The target is a DUF3846 domain-containing protein from Mucilaginibacter sp. JRF, possibly only one domain of it; DUF marks a domain of unknown function. The binder is a nanobody, a single antibody domain of 117 residues. No bench measurement stands behind these notes: the structures are modelled, and each effect is called from how a structure prediction model rates the interface.

Target sequence: MHLPKVITGILIDSTKKEINVIQVENTLRAICPLLDCKKIIELKLDGNTLCLDEQGLLDQSLDKKHFRFFEIQFKGNGLVLGKIKNGEFTNVSKSVAWVSERVTFL

Starting nanobody: QVQLVESGGGLVQAGDSLRLSCAASGRTDGIIWMGWFRQAPGKERERVASIFLIFGSTDYADSVKGRFTISRDNAKRTLYLQMNTLKPEDTAVYYCAAVDRDGKTYWGQGTQVTVSS

Here is the predicted structure of the unmutated complex.
Amino acid sequence: MHLPKVITGILIDSTKKEINVIQVENTLRAICPLLDCKKIIELKLDGNTLCLDEQGLLDQSLDKKHFRFFEIQFKGNGLVLGKIKNGEFTNVSKSVAWVSERVTFL
Amino acid sequence: QVQLVESGGGLVQAGDSLRLSCAASGRTDGIIWMGWFRQAPGKERERVASIFLIFGSTDYADSVKGRFTISRDNAKRTLYLQMNTLKPEDTAVYYCAAVDRDGKTYWGQGTQVTVSS
């Protein structure tokens, strides 16, 4: 039996105000808890993908901590993964430093 | 302060195409994300297609990939959804949504799309 592939990502943790390299199974079941969400939305980032809580964009009443990235305010956590290939995420190619320089916790 | 008005819905036959429009008015210069949602009777509202205006990044639900195309005319402040090869399961009320840079969300009142077989 083969287990789901584990990939490397960068977690933007709005509650802890931390940005860390993580390992995660390449499945929505494993990714969604990191974002505290049921559905993700994806922003393509110059060869990478920022995964976000869909409800964090849509629900003004959502009580979550925020971060700002590229002058955009997002509710909850963010997860930076690599480019999508063949319908699957890949390992992040950006560094923690690259992400940290572009994030402000709110 | 942002108002969204959908148009272009109607009754069409399976296999037809239809183009929805969402006109944005008011203080639209801070909008960073727009999307189309749909809700069929007895079902939860679901995202169909969306666009982050930064980099023009688009995202589609699996059920519409290859058939629907989201686009925006920035000069006219209008969001479009081109719906090709329509199926009866595409029948729903379609809603336009927008998010500004401060995280505030705006919704339109919806336009009905009905696809008969």

Numbering runs sequentially along each chain, so it won't match the usual antibody schemes.

The site on the target joins a strand surface (I40 to L45, I72 to K75) to a helix carrying E54, L57 and L58, with loop residues such as Q60 and E71 at the edges. Its middle is greasy: I41, L43, L57, L58, I72 and F74. Charge sits around it, with E42 and E54 acidic, K44 and K75 basic.

In the starting nanobody, CDR1 places I32 on target I72 and W33 on I41, L57 and L58. CDR2 lays F52, I54 and F55 over the greasy strands, while S57 bonds to the backbone of K44. CDR3 adds V99 on L57, R101 pairing backbone to backbone with Q73, and T105 near L58 and Q60. Framework R47 forms a salt bridge with E54. This nanobody is the first template.

## Variant 1: F52Y, S57I, T58I, D102G

Record: substitution set F52Y, S57I, T58I, D102G; predicted standing against the template: underperforms it. The template is kept.

In the template, binder F52 covers L43, L57 and F74, S57 bonds through its side chain to the K44 backbone, and T58 and D102 sit loosely near K44 and Q73. The model finds no reliable placement for the new side chains, so their contacts can't be read. One likely cost is at 57, where isoleucine has no polar group to replace serine's hydrogen bond. The four swaps aren't separated.

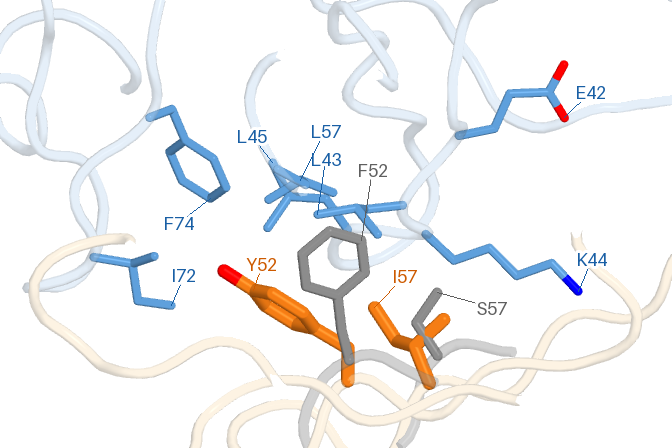
Close-up of F52Y and S57I, with the old side chains in gray, the new ones in orange, and target residues E42, L43, K44, L45, L57, I72 and F74 in blue. Each close-up shows one of several predicted models, with close polar atoms joined by dashes; some don't hold up in repeat predictions, and the text doesn't count them.

## Variant 2: I32W, G103S

Once I32W and G103S are in the sequence, predicted affinity is higher. This variant becomes the template.

I32 in CDR1 touches only I72 on the target. W32 reaches L43, L57, I72 and F74, and S103 in CDR3 now rests against Q73 and K75, where glycine made no steady contact. There are losses too: T105 gives up its bond to the L58 backbone. The broad aromatic face of tryptophan probably suits this greasy patch, though the two swaps arrive together and the credit can't be divided.

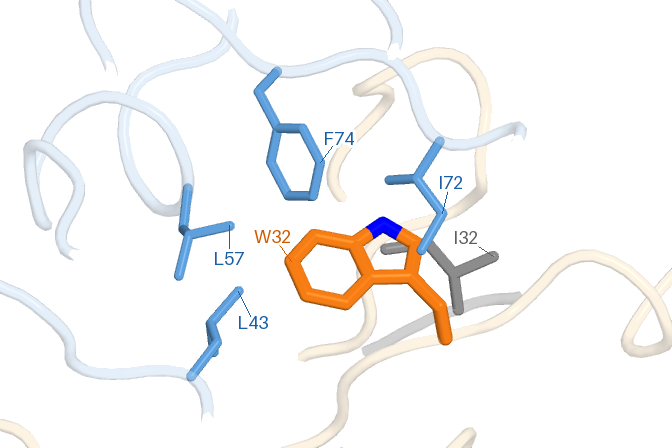
Close-up of I32W with target residues L43, L57, I72 and F74.

## Variant 3: S57Q

I'd call S57Q neutral for binding the target, as a prediction. The template stays.

Residue 57 lies in CDR2, beside the target strand carrying E42 and K44. Serine only touches K44 here; glutamine bonds through its side chain to the backbones of both E42 and K44 and also covers L43. Against that, W32 loses L43 and R101 loses its bond to the F70 backbone. The gains and losses may simply offset each other.

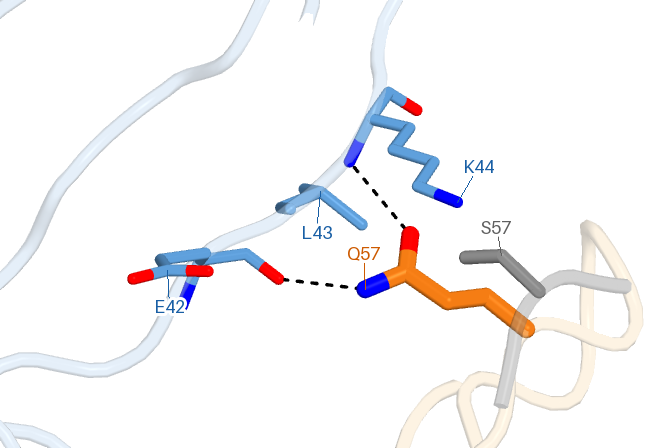
Close-up of S57Q with target residues E42, L43 and K44.

## Variant 4: W33F

Assuming the binder acquires W33F, the complex with the target is predicted to be much more stable. W33F joins the template.

Residue 33 is in CDR1, facing the target's I41 and L57. Phenylalanine keeps both contacts with a smaller aromatic ring. Around it, F52 gains I41, and framework W107 gains a side-chain bond to the L58 backbone. A plausible reading is that the smaller ring lets its neighbors settle closer, but the contact changes are modest beside so large a predicted effect.

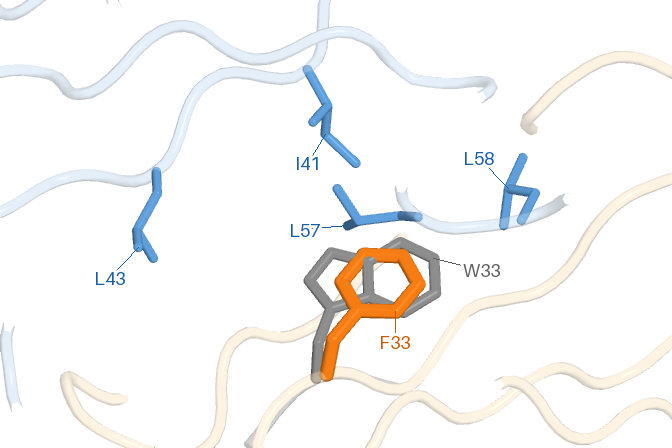
Close-up of W33F with target residues I41, L43, L57 and L58.

## Variant 5: S103E

Record: substitution S103E; predicted standing against the template: underperforms it, by a wide margin. The template is unchanged.

S103 in CDR3 makes one small contact, with Q73. E103 makes many more: it bonds to H66 and the K75 backbone, and touches H66, Q73, F74 and K75. The one listed loss is W107's bond to the L58 backbone. These contacts don't account for the drop. It is a useful warning that a longer list of contacts need not mean a better predicted interface.

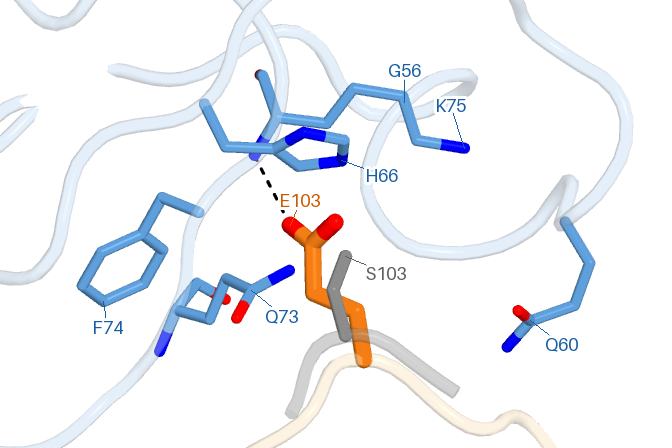
Close-up of S103E with target residues G56, Q60, H66, Q73, F74 and K75.

## Variant 6: F52W, I54K, R101G, T105H

Once F52W, I54K, R101G and T105H are in the sequence, predicted affinity is far lower. The template holds.

W52 trades I41 and E42 for L45 and I72, keeping L43. K54 loses I54's contact with I72 and only grazes F70. G101 keeps the backbone pairing with Q73 but has no side chain to bond the F70 and E71 backbones or cover I72. H105 actually gains contacts, with D59 and Q60. The lost arginine side chain is a reasonable suspect, but nothing here isolates it.

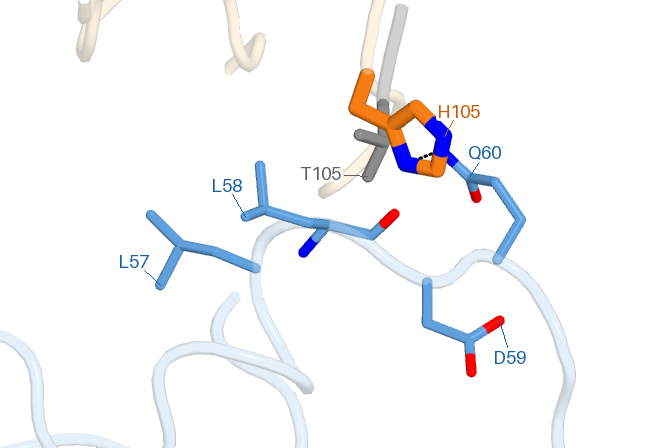
Close-up of T105H with target residues L57, L58, D59 and Q60.

## Variant 7: S57D, D102N, S103D, T105Y

I'd call S57D, D102N, S103D and T105Y together a clear loser for binding the target, as a prediction. The template stays.

D57 still bonds to the K44 backbone, N102 bonds to R68, D103 forms a salt bridge with K75, and Y105 bonds to K75 and the G56 backbone. Meanwhile F33 and F52 both lose I41, and V99 loses L57. One inference is that the new polar contacts at the rim don't repay the loss of greasy contact in the middle. Which swap causes it is unresolved.

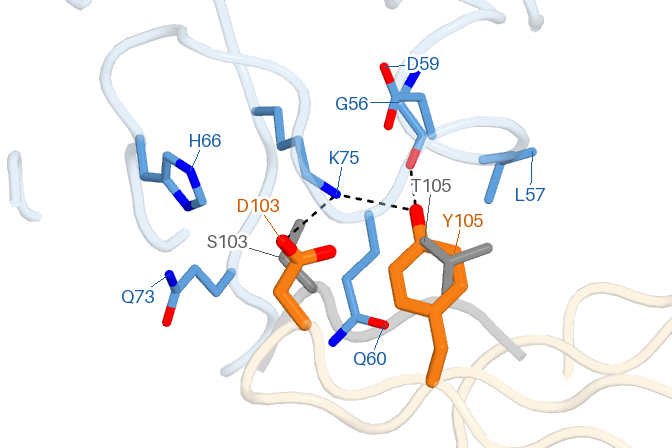
Close-up of T105Y and S103D with target residues G56, L57, D59, Q60, H66, Q73 and K75.

## Variant 8: I54W, F55M, R101V, K104T

Assuming the binder acquires I54W, F55M, R101V and K104T, the complex is predicted to be about as stable as before. The template is kept.

W54 spreads over L43, L45, F69, F70 and I72, where I54 touched only I72. M55 loses F55's firm hold on L45 and F70. V101 keeps I72 and the backbone pairing with Q73 but can't make arginine's side-chain bonds. Residue 104 stays loosely near Q60 either way. The wide new aromatic contact may offset what is lost at 55 and 101.

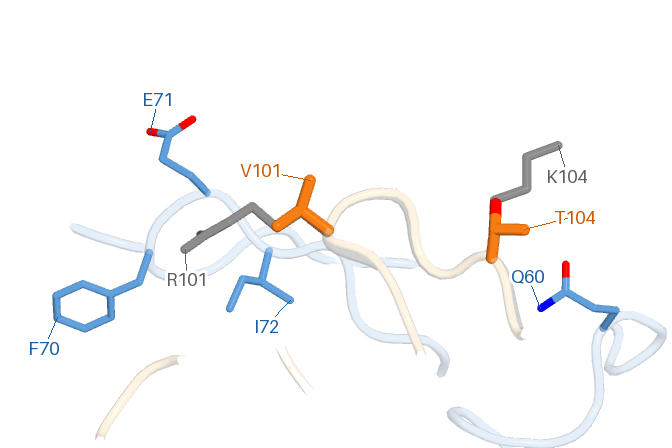
Close-up of R101V and K104T with target residues Q60, F70, E71 and I72.

## Variant 9: S57Q

Record: substitution S57Q, now tried beside F33; predicted standing against the template: matches it. The template stays.

Q57 again bonds to the backbones of E42 and K44, where serine only touches K44. D59 of the binder no longer sits close to E42, a like charge, which should help if anything. W32 loses L43, however, and R101 loses its bond to the F70 backbone. As before, the two sides may cancel.

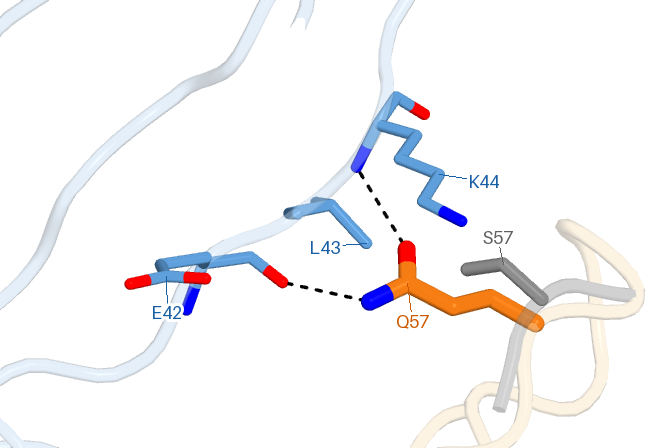
Close-up of S57Q with target residues E42, L43 and K44, in the template carrying F33.

## Variant 10: D102S

Once D102S is in the sequence, predicted affinity is essentially unchanged. The template stays.

D102 sits in CDR3, loosely near R68 and Q73 on the target. S102 stays near Q73 and drops the slight contact with R68. Aspartate had no firm salt bridge here, so removing its charge probably costs little.

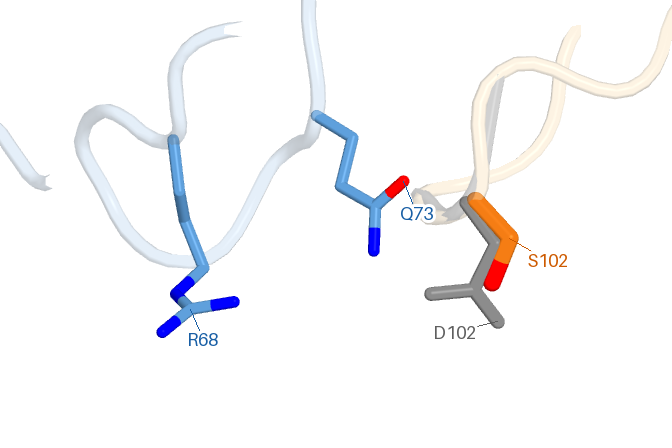
Close-up of D102S with target residues R68 and Q73.

## Variant 11: V99P

I'd call V99P a heavy loser for binding the target, as a prediction. The template holds.

V99 in CDR3 rests on L57, and P99 still does. F33 and F52 even pick up new neighbors, though F52 loses I41. The contacts don't explain the size of the drop. Proline's ring restricts the backbone, so a disturbed loop is possible.

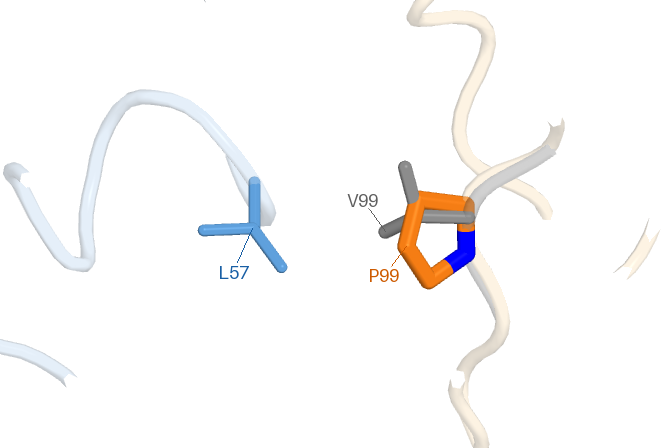
Close-up of V99P with target residue L57.

## Variant 12: S57E, V99I

Assuming the binder acquires S57E and V99I, the complex is predicted to be far less stable. The template stays.

E57 forms a salt bridge with K44, and I99 keeps valine's contact with L57. Yet F33 loses L57, and W107 loses its bond to the L58 backbone. Isoleucine is bulkier than valine and may crowd this spot, but the pair isn't separated. The salt bridge, at any rate, doesn't rescue the variant.

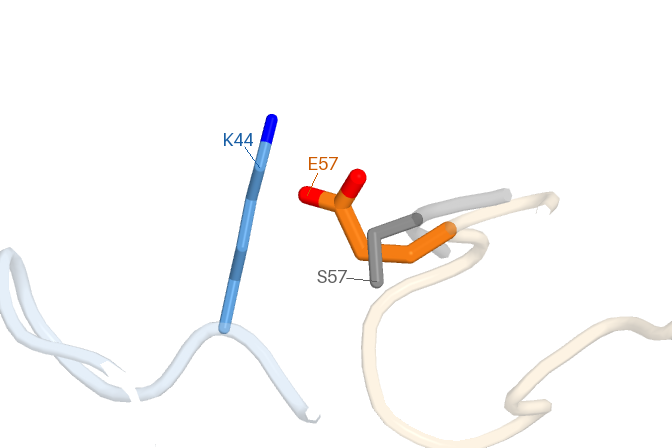
Close-up of S57E with target residue K44.

## Variant 13: S57R, V99P, S103R, K104R

Record: substitution set S57R, V99P, S103R, K104R; predicted standing against the template: underperforms it badly. The template is unchanged.

The model gives no dependable placement, so there are no new contacts to interpret. In the template, S57 touches K44 and S103 touches Q73, with K75 close by. Arginine at either position brings positive charge towards a lysine, a likely source of repulsion. V99P is also present and already fared far worse alone.

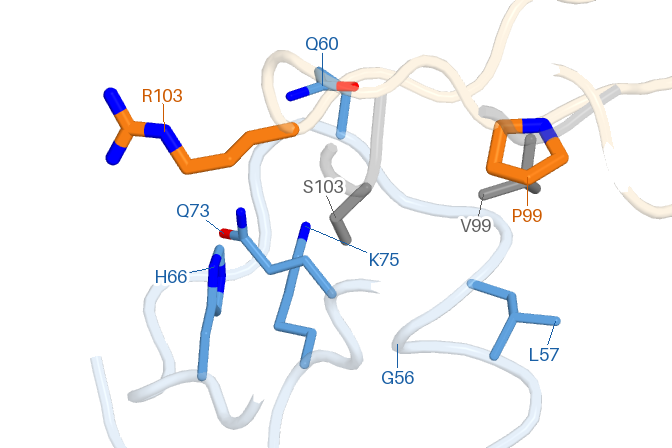
Close-up of S103R and V99P, laid onto the earlier design's pose, with target residues G56, L57, Q60, H66, Q73 and K75.

## Variant 14: G30S, I54Y, S57Q, D102S

Once G30S, I54Y, S57Q and D102S are in the sequence, predicted affinity is higher. All four swaps enter the template.

Q57 bonds to the E42 and K44 backbones, and D59 moves out of E42's reach. Y54 gives up I54's contact with I72, but neighboring F55 takes it over. S30 makes no steady contact, and S102 stays loosely near Q73. S57Q and D102S were each neutral alone on this same background, so the gain comes from G30S, I54Y or the combination; the contacts don't say which.

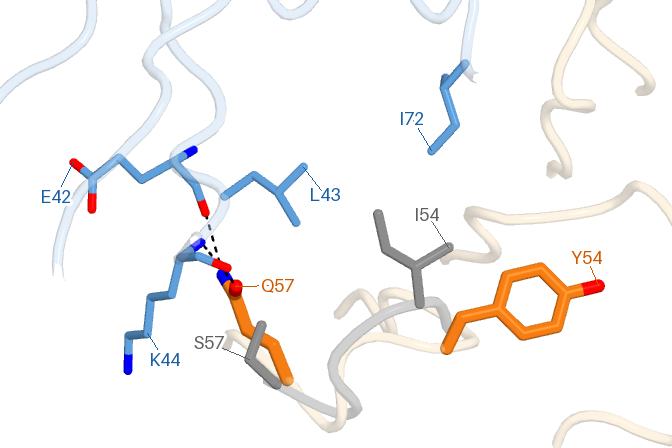
Close-up of S57Q and I54Y with target residues E42, L43, K44 and I72.

## Variant 15: Q57M, D59T

I'd call Q57M with D59T a loser for binding the target, as a prediction. The template stays.

M57 covers L43 and K44 but loses both of glutamine's bonds to the E42 and K44 backbones. T59 makes no steady contact, where D59 was only loosely near E42. Methionine's nonpolar side chain can't replace those hydrogen bonds, which probably matters here, though D59T may contribute.

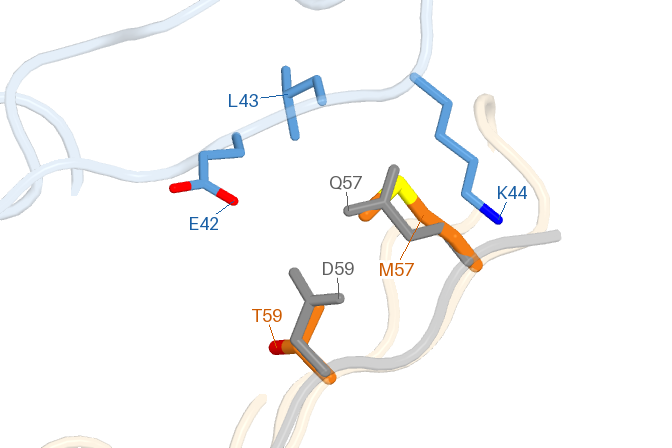
Close-up of Q57M and D59T with target residues E42, L43 and K44.

## Variant 16: F52V

Assuming the binder acquires F52V, the complex is predicted to be less stable. The template stays.

F52 in CDR2 covers I41 and L43. V52 loses I41 and just grazes L43, while F55 lets go of I72. W32 regains L43, without making up the difference. Valine is probably too small to fill this greasy spot.

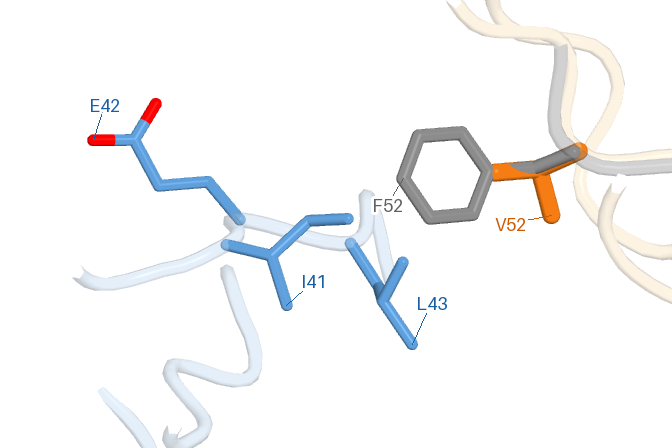
Close-up of F52V with target residues I41, E42 and L43.

## Variant 17: F52M

Record: substitution F52M; predicted standing against the template: matches it. The template stays.

M52 keeps both I41 and L43, and W32 gains L43. Methionine is long and nonpolar, so it can plausibly cover the same surface without an aromatic ring.

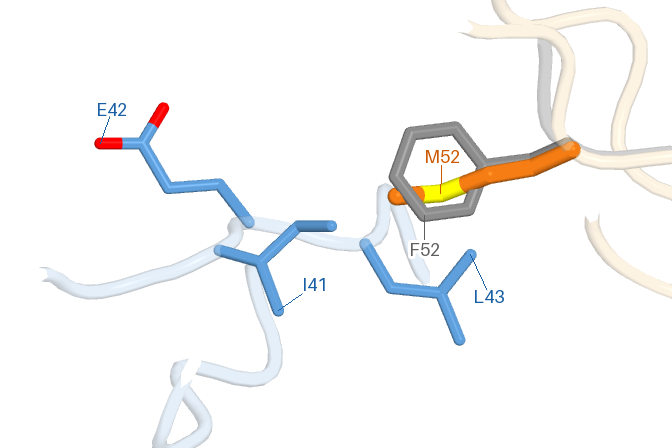
Close-up of F52M with target residues I41, E42 and L43.

## Variant 18: Q57S

Once Q57S is in the sequence, predicted affinity is lower. The template stays.

S57 keeps only the touch on K44, losing the bonds to the E42 and K44 backbones, and D59 comes back close to E42, acid near acid. Serine is probably too short to make glutamine's bonds. Here the swap stands alone, so glutamine is predicted to earn its place in this template.

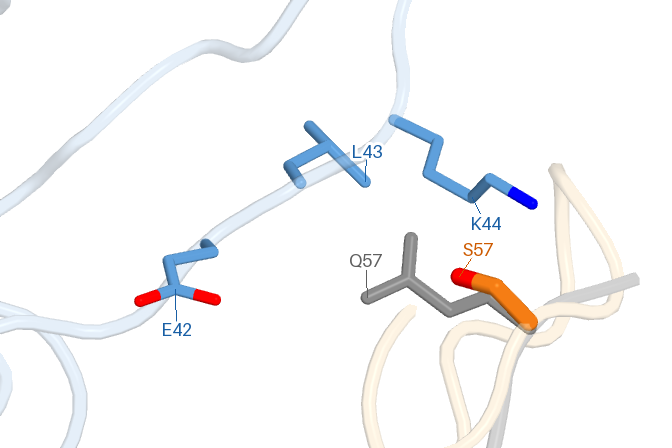
Close-up of Q57S with target residues E42, L43 and K44.

## Where it ends

The best design overall is variant 14, carrying G30S, I32W, W33F, I54Y, S57Q, D102S and G103S relative to the start. It is predicted to bind far better than the starting nanobody, and its modelled interface is confident.

Final nanobody: QVQLVESGGGLVQAGDSLRLSCAASGRTDSIWFMGWFRQAPGKERERVASIFLYFGQTDYADSVKGRFTISRDNAKRTLYLQMNTLKPEDTAVYYCAAVDRSSKTYWGQGTQVTVSS

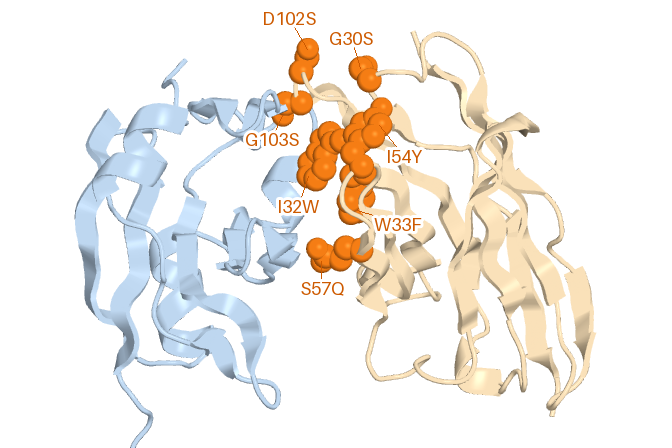
The whole final complex, target in pale blue and binder in pale orange, with the side chains that differ from the start as orange spheres.

## What this target wants from a binder

The predictions favor a greasy, largely aromatic center. Position 33 gives the clearest lesson: phenylalanine against I41 and L57 is much preferred to tryptophan. W32 over L57, I72 and F74 looks favorable, though it arrived with G103S. Position 52 needs length and a nonpolar surface over I41 and L43: phenylalanine and methionine serve equally, valine falls short, and tyrosine and tryptophan appear only in losing sets.

Position 57 wants a neutral polar side chain long enough to bond the E42 and K44 backbones. Glutamine does this, but its value depends on context: neutral in earlier templates, better than serine in the last. Charged or greasy replacements there appear only in losing combinations.

In CDR3, keep V99 on L57 and avoid proline; isoleucine is doubtful. Keep 103 small: serine is safe, glutamate is strongly disfavored, and aspartate and arginine occur only in losing sets. T105, by L58 and Q60, is best left alone, since histidine and tyrosine appear only in losing company. R101 is worth keeping but not proven essential, because valine sits in a neutral set. Position 102 tolerates serine.

Above all, don't chase contacts or salt bridges at the rim for their own sake. Several variants gain them and are still predicted to bind far worse.